# Reshaping a minibinder for a Senna tora B3 domain-containing protein

The target is a B3 domain-containing protein from Senna tora, possibly just one domain of it.

Target sequence: MGEANAGRTEPLLLPWEMKRKIQDEMGGFEIKLLLEKQLFPTDLCSKHNRFSIPINKISKEFLREEEKKVLETRSGDGNKLGGIRVKIVDPCLREYDSLLEKWAITSPIYNLTHQWISVVQDNQFQCDDAVQLWSFRVPHDELCFALVVPLRSSDPSDCI

Starting minibinder: HRVFTPEERAQIKEEIKNHIEYEYFEAARDAGIKGTWKTFEEAEELFDRQAEEDLQRYIREHQ

Predicted complex (target, then binder):
Amino acid sequence: MGEANAGRTEPLLLPWEMKRKIQDEMGGFEIKLLLEKQLFPTDLCSKHNRFSIPINKISKEFLREEEKKVLETRSGDGNKLGGIRVKIVDPCLREYDSLLEKWAITSPIYNLTHQWISVVQDNQFQCDDAVQLWSFRVPHDELCFALVVPLRSSDPSDCI
Amino acid sequence: HRVFTPEERAQIKEEIKNHIEYEYFEAARDAGIKGTWKTFEEAEELFDRQAEEDLQRYIREHQ
């Protein structure tokens, strides 16, 4: 008599269309949810053009050792911050070229700099919107990120 | 014993300011404060002044 077999899905919380984009179109692997955060006014500021990723809130390791070394290059006497070129896939599956940097003069934090304000504008993000940041790899082991808007993906913040 | 270039000072200041801003908004969010009464422009000016003060201290401590 026991045949309740519904809901066996142990899903990645990733929306189906994003998962297909990552896995089928981009050859993505090692897909990880890193954090969920609410956007602050500083994340929406065109002058800043950066998305802050608090390191103490990242739930999973997502960097290779060599990438960590690149991000540490600016330590002290370095003249320039080291950065890792990454792609960002937004909720509408658009791709952007961005830069991952580690800022550590005070409390360490990651920032995505480059094209971030375009992501904000194209998705009409507003203060207090919640976003999820996912990481994944594409061949040849290049780091990428995906942004997901949980529960409110059907909001009027549509694709342009 | 080190001299900071203008580019280094600018980057250090931006790192300091990012920390001040993040801590402010995180604390406000944790306290349930909505609709901050200051415009972001006014808050940014205050954050910039504090970051400049902290930059001067950082430089002094690392010379």
């Amino acid at each position: 008599m026991g045949e309740a077999n519904a809901g066996r899905t142990e899903p990645l919380l990733l929306p189906w269309e994003m998962k297909r984009k990552i896995q089928d179109e981009m050859g993505g692997f090692e897909i990880k949810l890193l954090l969920e955060k609410q956007l602050f006014p500083t994340d929406l500021c065109s002058k800043h053009n950066r998305f802050s990723i608090p390191i103490n809130k990242i739930s999973k390791e997502f960097l290779r050792e060599e990438e960590k070394k690149v991000l540490e290059t600016r330590s002290g006497d370095g003249n320039k911050l080291g950065g890792i070129r990454v792609k960002i896939v937004d909720p509408c599956l658009r791709e952007y070229d961005s830069l991952l940097e580690k800022w550590a003069i005070t409390s360490p934090i990651y920032n995505l700099t480059h094209q971030w304000i375009s992501v904000v504008q194209d998705n009409q993000f507003q203060c207090d919107d919640a976003v999820q940041l996912w990481s994944f790899r594409v061949p040849h082991d290049e780091l990428c990120f995906a942004l997901v808007v949980p529960l409110r993906s059907s909001d009027p913040s549509d694709c342009i | 014993h080190r001299v900071f270039t203008p580019e280094e000072r600018a980057q250090i200041k931006e790192e300091i300011k990012n920390h001040i801003e993040y801590e402010y908004f995180e604390a406000a969010r944790d306290a349930g404060i909505k609709g901050t009464w200051k415009t972001f422009e006014e808050a940014e000016e205050l954050f910039d002044r504090q970051a400049e003060e902290d930059l001067q201290r950082y430089i002094r401590e690392h010379q």

Every structure and change in binding here is predicted by computer, not measured.

## 1. Do Phe25Asn, Ala28Met and His62Asn reduce the binder's affinity for the target?

Result: Yes, predicted affinity falls sharply, and no reliable bound structure emerges. The starting design remains the running best.

Binder Phe25, in the first helix, rests against the target's Phe40, Pro41 and Thr42. A small, polar asparagine probably covers that largely nonpolar patch poorly. Binder Ala28 and His62 have no stable contacts to lose, though their replacements could also contribute.

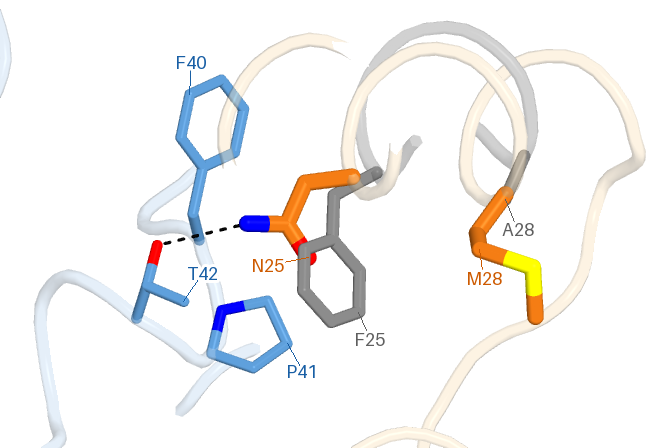
Phe25Asn and Ala28Met near target Phe40, Pro41 and Thr42, with old side chains gray, new ones orange and target residues blue. Each close-up shows one of several predicted models, with close polar atoms joined by dashes; the discussion ignores those that don't recur across predictions.

## 2. Do Ile16Val, Glu26Asp and Phe40Tyr help or hurt?

Result: They hurt predicted binding badly, leaving no trustworthy complex.

The binder's own Phe40, in the second helix, sits against target Pro41, Thr42 and Cys45, where an added hydroxyl may not fit. Binder Glu26 touches target Phe40 and forms a salt bridge with target Lys57, which a shorter aspartate might not reach. Binder Ile16 only grazes the target.

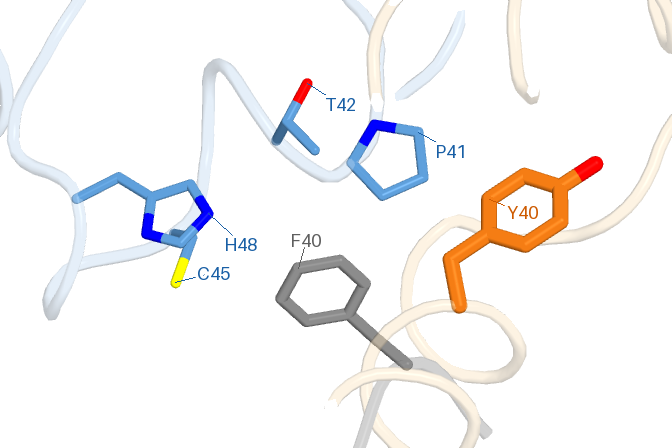
Phe40Tyr, laid onto the earlier pose, beside target Pro41, Thr42, Cys45 and His48.

## 3. How does the Arg29Gln, Trp37Phe mutant stack up against the running best?

Result: Behind it on predicted binding.

Binder Gln29 keeps arginine's contacts with target Gln38 and Phe40 and adds a hydrogen bond to that Gln38's backbone. Neither ring at binder position 37 engages the target steadily. Binder Glu21 stops packing against target His48, but contacts form elsewhere, so the decline has no clear explanation.

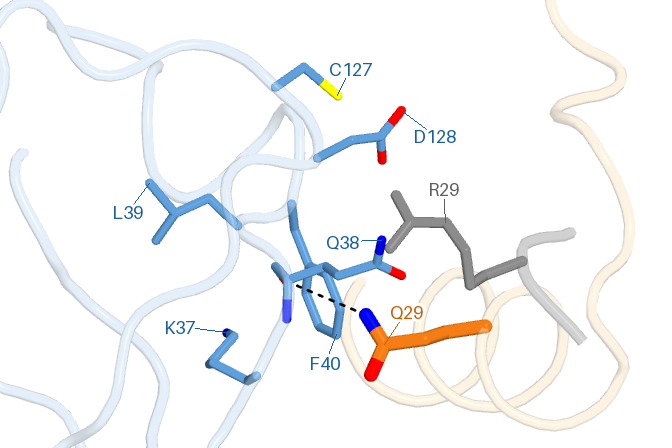
Arg29Gln beside target Gln38, Leu39 and Phe40.

## 4. Do Glu26Ile and Phe40Leu weaken binding?

Result: Yes, the prediction is much weaker, with no dependable docked structure.

Isoleucine at binder position 26 cannot pair with target Lys57. Leucine at binder position 40 stays hydrophobic but offers target Pro41, Thr42 and Cys45 no flat ring. Either loss could matter.

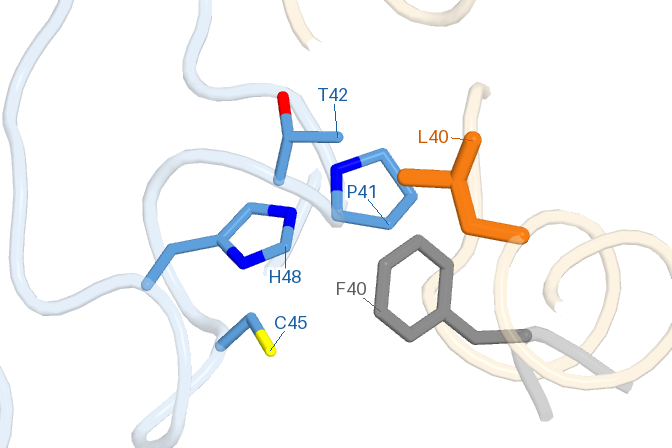
Phe40Leu, laid onto the earlier pose, beside target Pro41, Thr42, Cys45 and His48.

## 5. Are Ile12Val and Glu26Phe a help or a hindrance?

Result: A major hindrance to predicted binding, and the binder's placement becomes uncertain.

Valine trims the binder side chain that meets target Ile105. A ring at binder position 26 could in principle stack on target Phe40, but it brings bulk and removes the charge facing target Lys57.

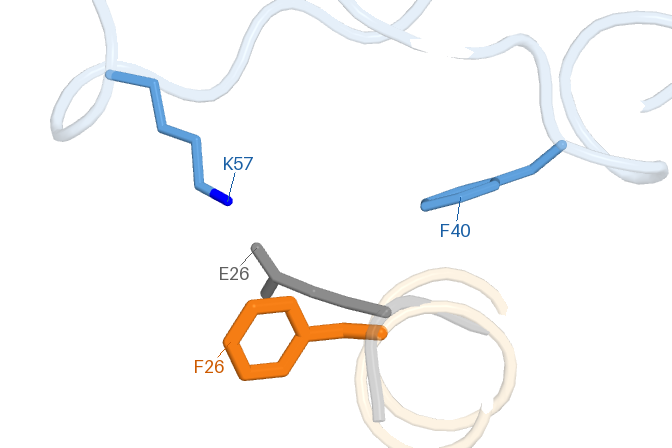
Glu26Phe, laid onto the earlier pose, near target Phe40 and Lys57.

## 6. Where does the His1Asn, Asn18His, His19Gly mutant stand against the running best?

Result: Behind it in modelled affinity.

Binder His18 still lies against target Arg50 and Trp103 and now reaches Ile109, but its hydrogen bond goes to Arg50 instead of Ser52. Asparagine may suit this polar spot better. Binder Gly19 gives up most of histidine's contact with target Thr106, while position 1 makes no lasting contact either way.

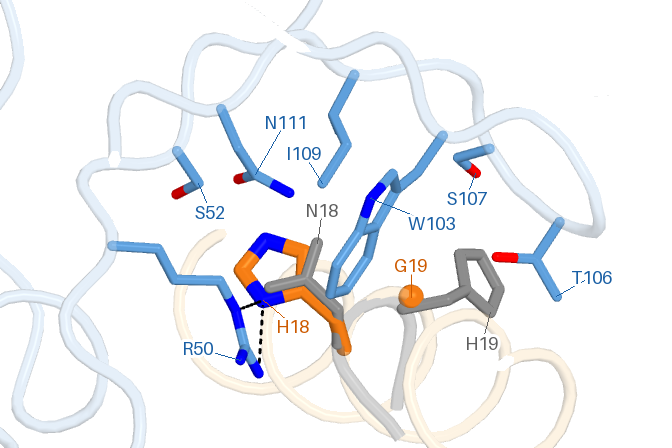
Asn18His and His19Gly among target Arg50, Ser52, Trp103, Thr106 and Ile109.

## 7. Do Ile12Val, Glu26Leu and Arg29Phe lower affinity?

Result: Yes, predicted affinity drops steeply, without a credible bound arrangement.

Binder positions 26 and 29 both border target Phe40, with the polar Lys57 and Gln38 alongside. Hydrophobic replacements may be a poor match for this mixed surface. The shorter binder Val12, facing target Ile105, is another suspect.

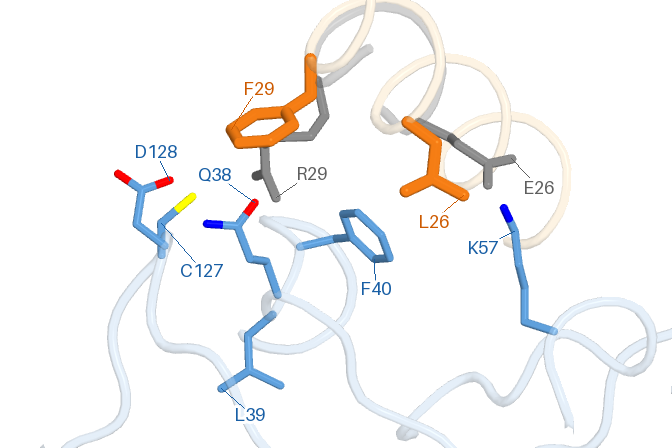
Glu26Leu and Arg29Phe near target Gln38, Phe40 and Lys57.

## 8. Do Arg29Gln, Gly35Pro and Arg57Glu help or hurt?

Result: They help predicted binding, and this mutant becomes the running best.

Binder Gln29 hydrogen-bonds to target Gln38 but leaves target Phe40, and binder Glu14 now packs against target Arg50. Binder Pro35 and Glu57 make no steady contact, although proline may stiffen the loop between the helices. Arg29Gln also appears in mutant 3, which falls behind, so it cannot simply take the credit.

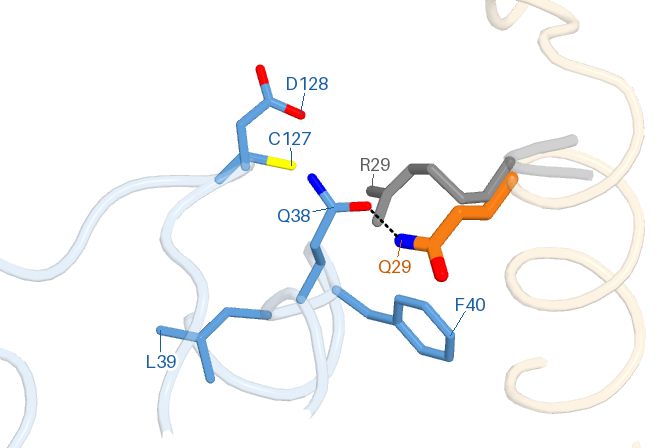
Arg29Gln beside target Gln38, Phe40 and Asp128.

## 9. How does the Trp37Phe, Thr39Leu mutant compare with the running best?

Result: Ahead of it in the predictions, so both replacements carry forward.

Where tryptophan has no stable contact, binder Phe37 settles against target Pro41, Leu44 and Cys127, a nonpolar patch well suited to a ring. Binder Pro35 also meets target Phe40, while packing at target Leu81 and Gln38 is lost. Binder Leu39 stays off the interface. Phe37 makes no such contacts in mutant 3, so its fit probably depends on its neighbours.

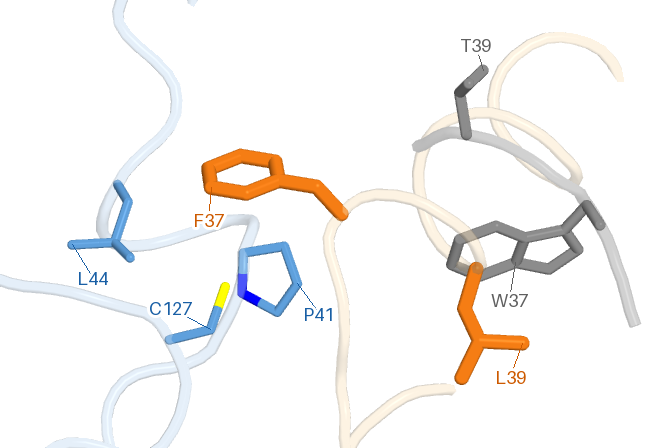
Trp37Phe near target Pro41, Leu44 and Cys127, with the old binder laid onto the new pose.

## 10. Do His19Gly, Tyr22Gln and Lys38Glu cost the binder affinity?

Result: No, predicted affinity increases, giving a new running best.

Binder Gln22 keeps tyrosine's contacts with target Phe40, Pro54 and Ile109 but lets go of Ser52. Binder Gly19 only brushes target Thr106, which binder Ile16 now touches, and binder Glu38 has no steady partner. Binder Arg2 gains a hydrogen bond to target Asn79, while binder Glu15 loses its bonds to the target backbone. Smaller side chains may let the helix reseat, but His19Gly does not rescue mutant 6, and the cause remains open.

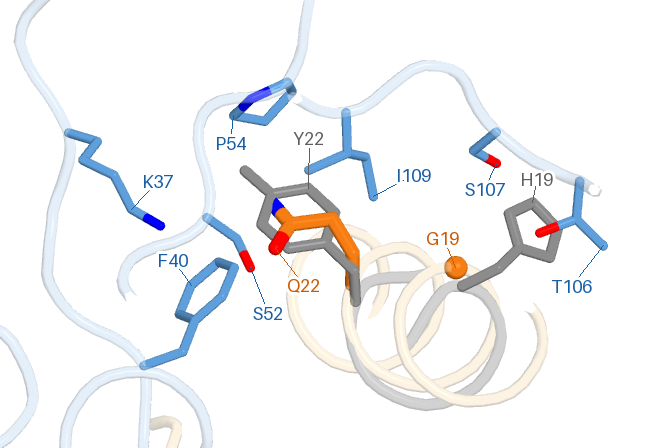
Tyr22Gln and His19Gly near target Phe40, Pro54, Thr106 and Ile109.

## 11. Do Asn18Phe, Pro35Ile and Phe37Pro improve or impair binding?

Result: They impair it greatly in the model.

Binder Phe18 still touches target Arg50 and Trp103 but cannot make asparagine's hydrogen bonds to Ser52 and Asn111. Binder Ile35 loses target Phe40, and binder Pro37 abandons the patch around target Leu44. The salt bridge from binder Glu15 to target Arg74 also goes. New hydrogen bonds from binder Gln22 apparently cannot compensate.

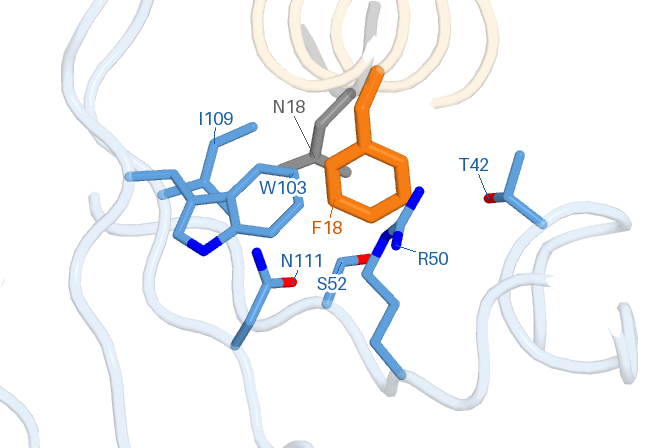
Asn18Phe among target Arg50, Ser52, Trp103 and Asn111.

## 12. How does the Glu8Gln, Glu15Leu, Phe37Ile mutant fare against the running best?

Result: Far behind on predicted binding, with no convincing complex.

Binder Glu15 lies along target Trp103 and Ile105 while pairing with Arg74. Leucine could supply the packing but not the charge. Binder Ile37 also removes the ring by target Leu44, and binder Gln8 neutralizes a residue touching target Asn79.

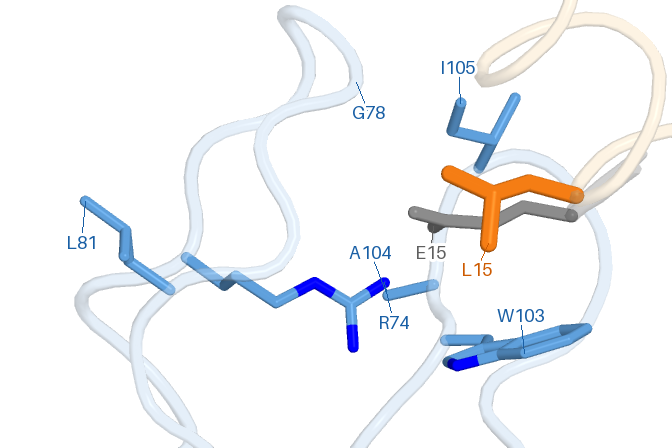
Glu15Leu near target Arg74, Trp103 and Ile105.

## 13. Do Glu26Gln and Phe37Leu reduce affinity?

Result: Yes, computed affinity decreases substantially.

Binder Leu37 holds on to target Pro41 but no longer reaches Leu44 or Cys127, and binder Pro35 slips off target Phe40. Binder Gln26 touches target Phe40 just as glutamate does, which by now has no salt bridge to lose. The contacts point to the missing ring, although the lost charge may matter too.

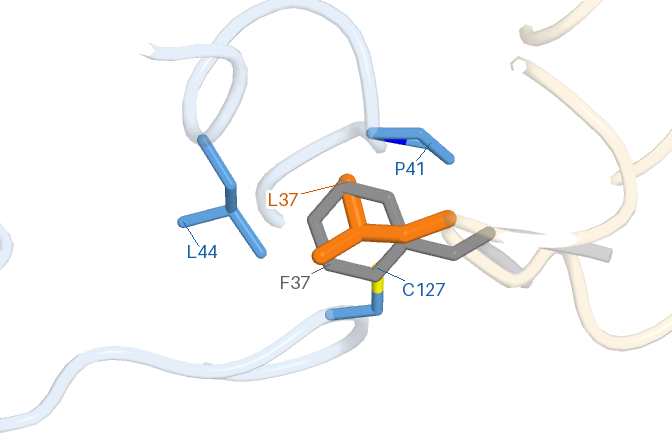
Phe37Leu beside target Pro41, Leu44 and Cys127.

## 14. Do Gln22Tyr, Phe25Asn and Pro35Ile help or hurt?

Result: They hurt predicted binding severely, and the model finds no secure placement.

All these binder positions touch target Phe40. Earlier designs dock with Tyr22, and mutant 11 docks with Ile35. Phe25Asn, shared with mutant 1, is therefore the leading suspect, though it is never tested alone.

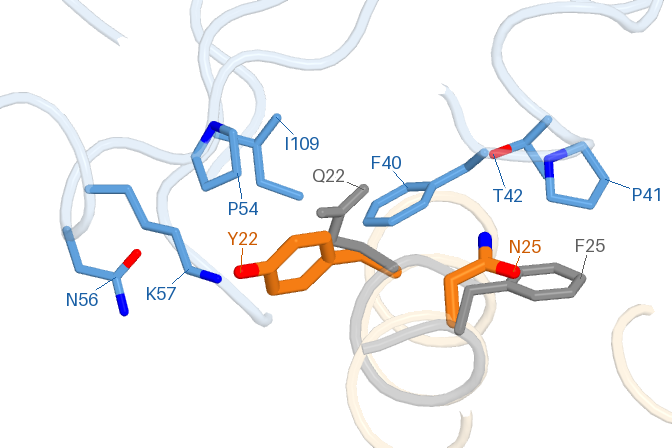
Gln22Tyr and Phe25Asn near target Phe40, Pro41, Thr42 and Pro54.

## 15. How does the Gln11Val, Phe37Tyr, Glu44Arg mutant measure up to the running best?

Result: Far behind in predicted affinity, lacking a reliable bound structure.

Binder Tyr37 adds a hydroxyl that may be unwelcome by target Pro41, Leu44 and Cys127. Binder Val11 shortens a side chain touching target Leu81, and binder Arg44 reverses a charge with no steady target partner. Their effects cannot be separated.

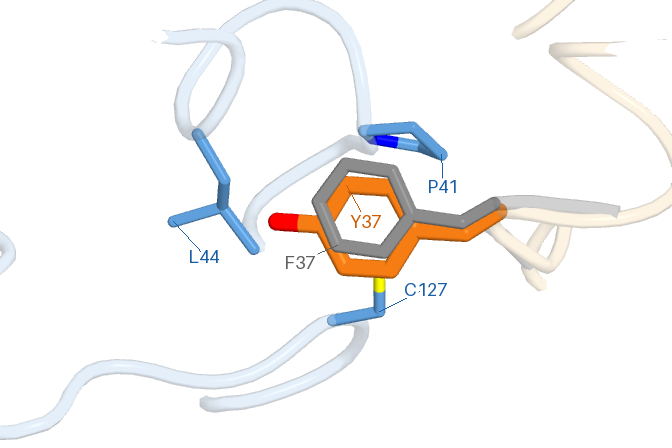
Phe37Tyr, laid onto the earlier pose, near target Pro41, Leu44 and Cys127.

## 16. Do Glu15Met and Asn18Trp weaken binding?

Result: Yes, predicted binding is far weaker.

Binder Met15 keeps target Trp103 and Ile105 and adds Leu81, but forfeits the Arg74 salt bridge. Binder Trp18 lies against target His48, Arg50 and Trp103 without the hydrogen bonds to Ser52 and Asn111. Extra hydrophobic contact seems a poor trade for these polar pairings.

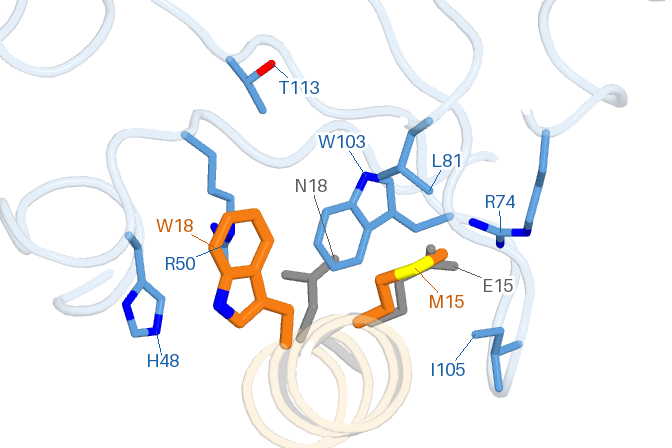
Asn18Trp and Glu15Met near target His48, Arg50, Arg74 and Trp103.

## 17. Are Glu8Lys, Gln29Trp and Phe37Ile a help or a hindrance?

Result: A large hindrance to modelled binding, with no trustworthy docking.

Binder Trp29 puts a bulky ring where glutamine hydrogen-bonds to target Gln38 and again touches Phe40. Binder Lys8 reverses the charge beside target Asn79. As in mutant 12, binder Ile37 may be too short for the patch around target Leu44.

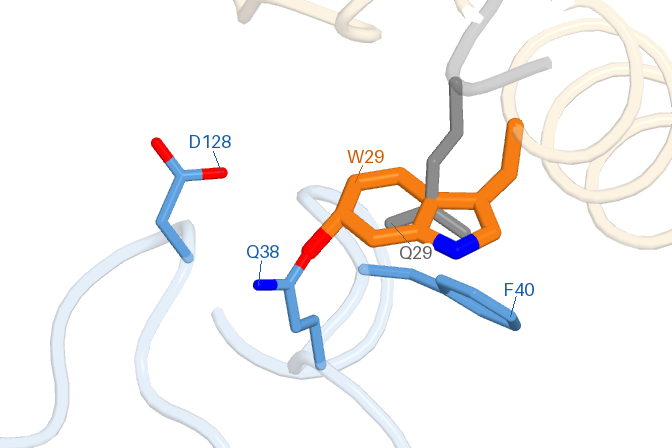
Gln29Trp beside target Gln38, Phe40 and Asp128.

## 18. How does the Arg2Lys, Phe25Tyr, Phe37Trp mutant stack up against the running best?

Result: Behind it on predicted binding.

Binder Tyr25 and Trp37 keep the same target partners as the phenylalanines they replace, perhaps why this loss is milder than others at these positions. Binder Lys2, however, drops arginine's hydrogen bond to target Asn79. Packing also lapses between binder Glu21 and target His48, and between binder Gln29 and target Phe40.

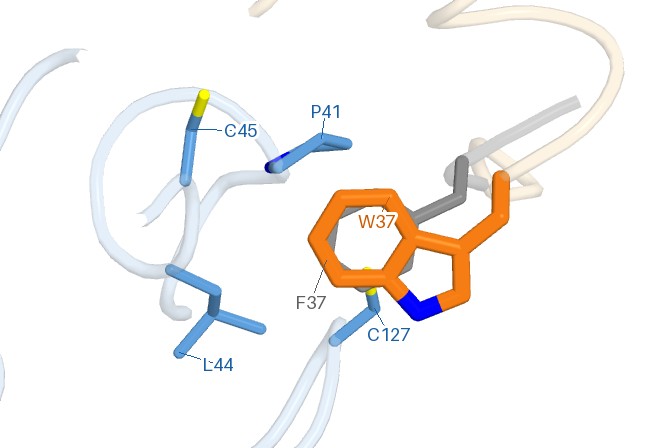
Phe37Trp beside target Pro41, Leu44, Cys45 and Cys127.

## What this target wants from a binder

Mutant 10 is the best design overall, with a confidently modelled interface and far better predicted binding than the start. It carries His19Gly, Tyr22Gln, Arg29Gln, Gly35Pro, Trp37Phe, Lys38Glu, Thr39Leu and Arg57Glu.

Final sequence: HRVFTPEERAQIKEEIKNGIEQEYFEAAQDAGIKPTFELFEEAEELFDRQAEEDLQEYIREHQ

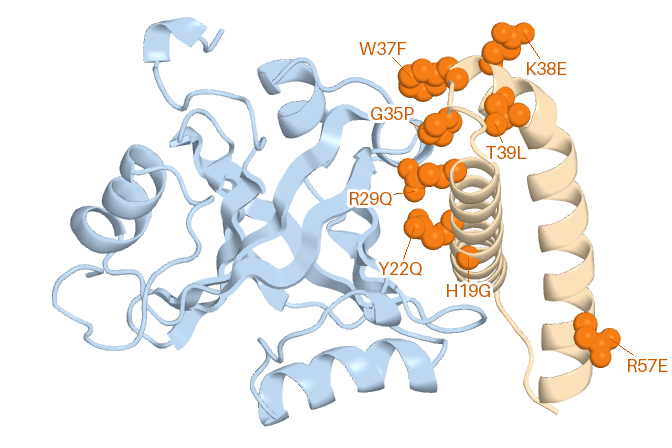
The final complex, with the target pale blue, the binder pale orange and side chains that differ from the start as orange spheres.

Every mutant combines replacements, so preferences at single positions are inferences. The predictions favor phenylalanine at binder positions 25, 37 and 40, clustered around target Pro41 and covering Phe40, Thr42, Leu44, Cys45 and Cys127. Binder Pro35 and the glutamines at 22 and 29 line the edge by target Phe40.

Along the first helix, they favor side chains that both pack and make polar bonds. Binder Glu14 and Glu21 pair with target Arg50, binder Glu15 with target Arg74, and the compact binder Asn18 with target Ser52 and Asn111. Binder Ile12, Ile16 and Tyr58 supply nonpolar cover for target Ile105, and binder Arg2 reaches target Asn79.

The predictions argue against giving up the aromatic rings at binder positions 25, 37 and 40, or putting hydrophobic side chains at 15, 18 and 29. They also favor keeping binder Glu26: every mutant that replaces it falls far behind, even though its salt bridge is absent from the final design.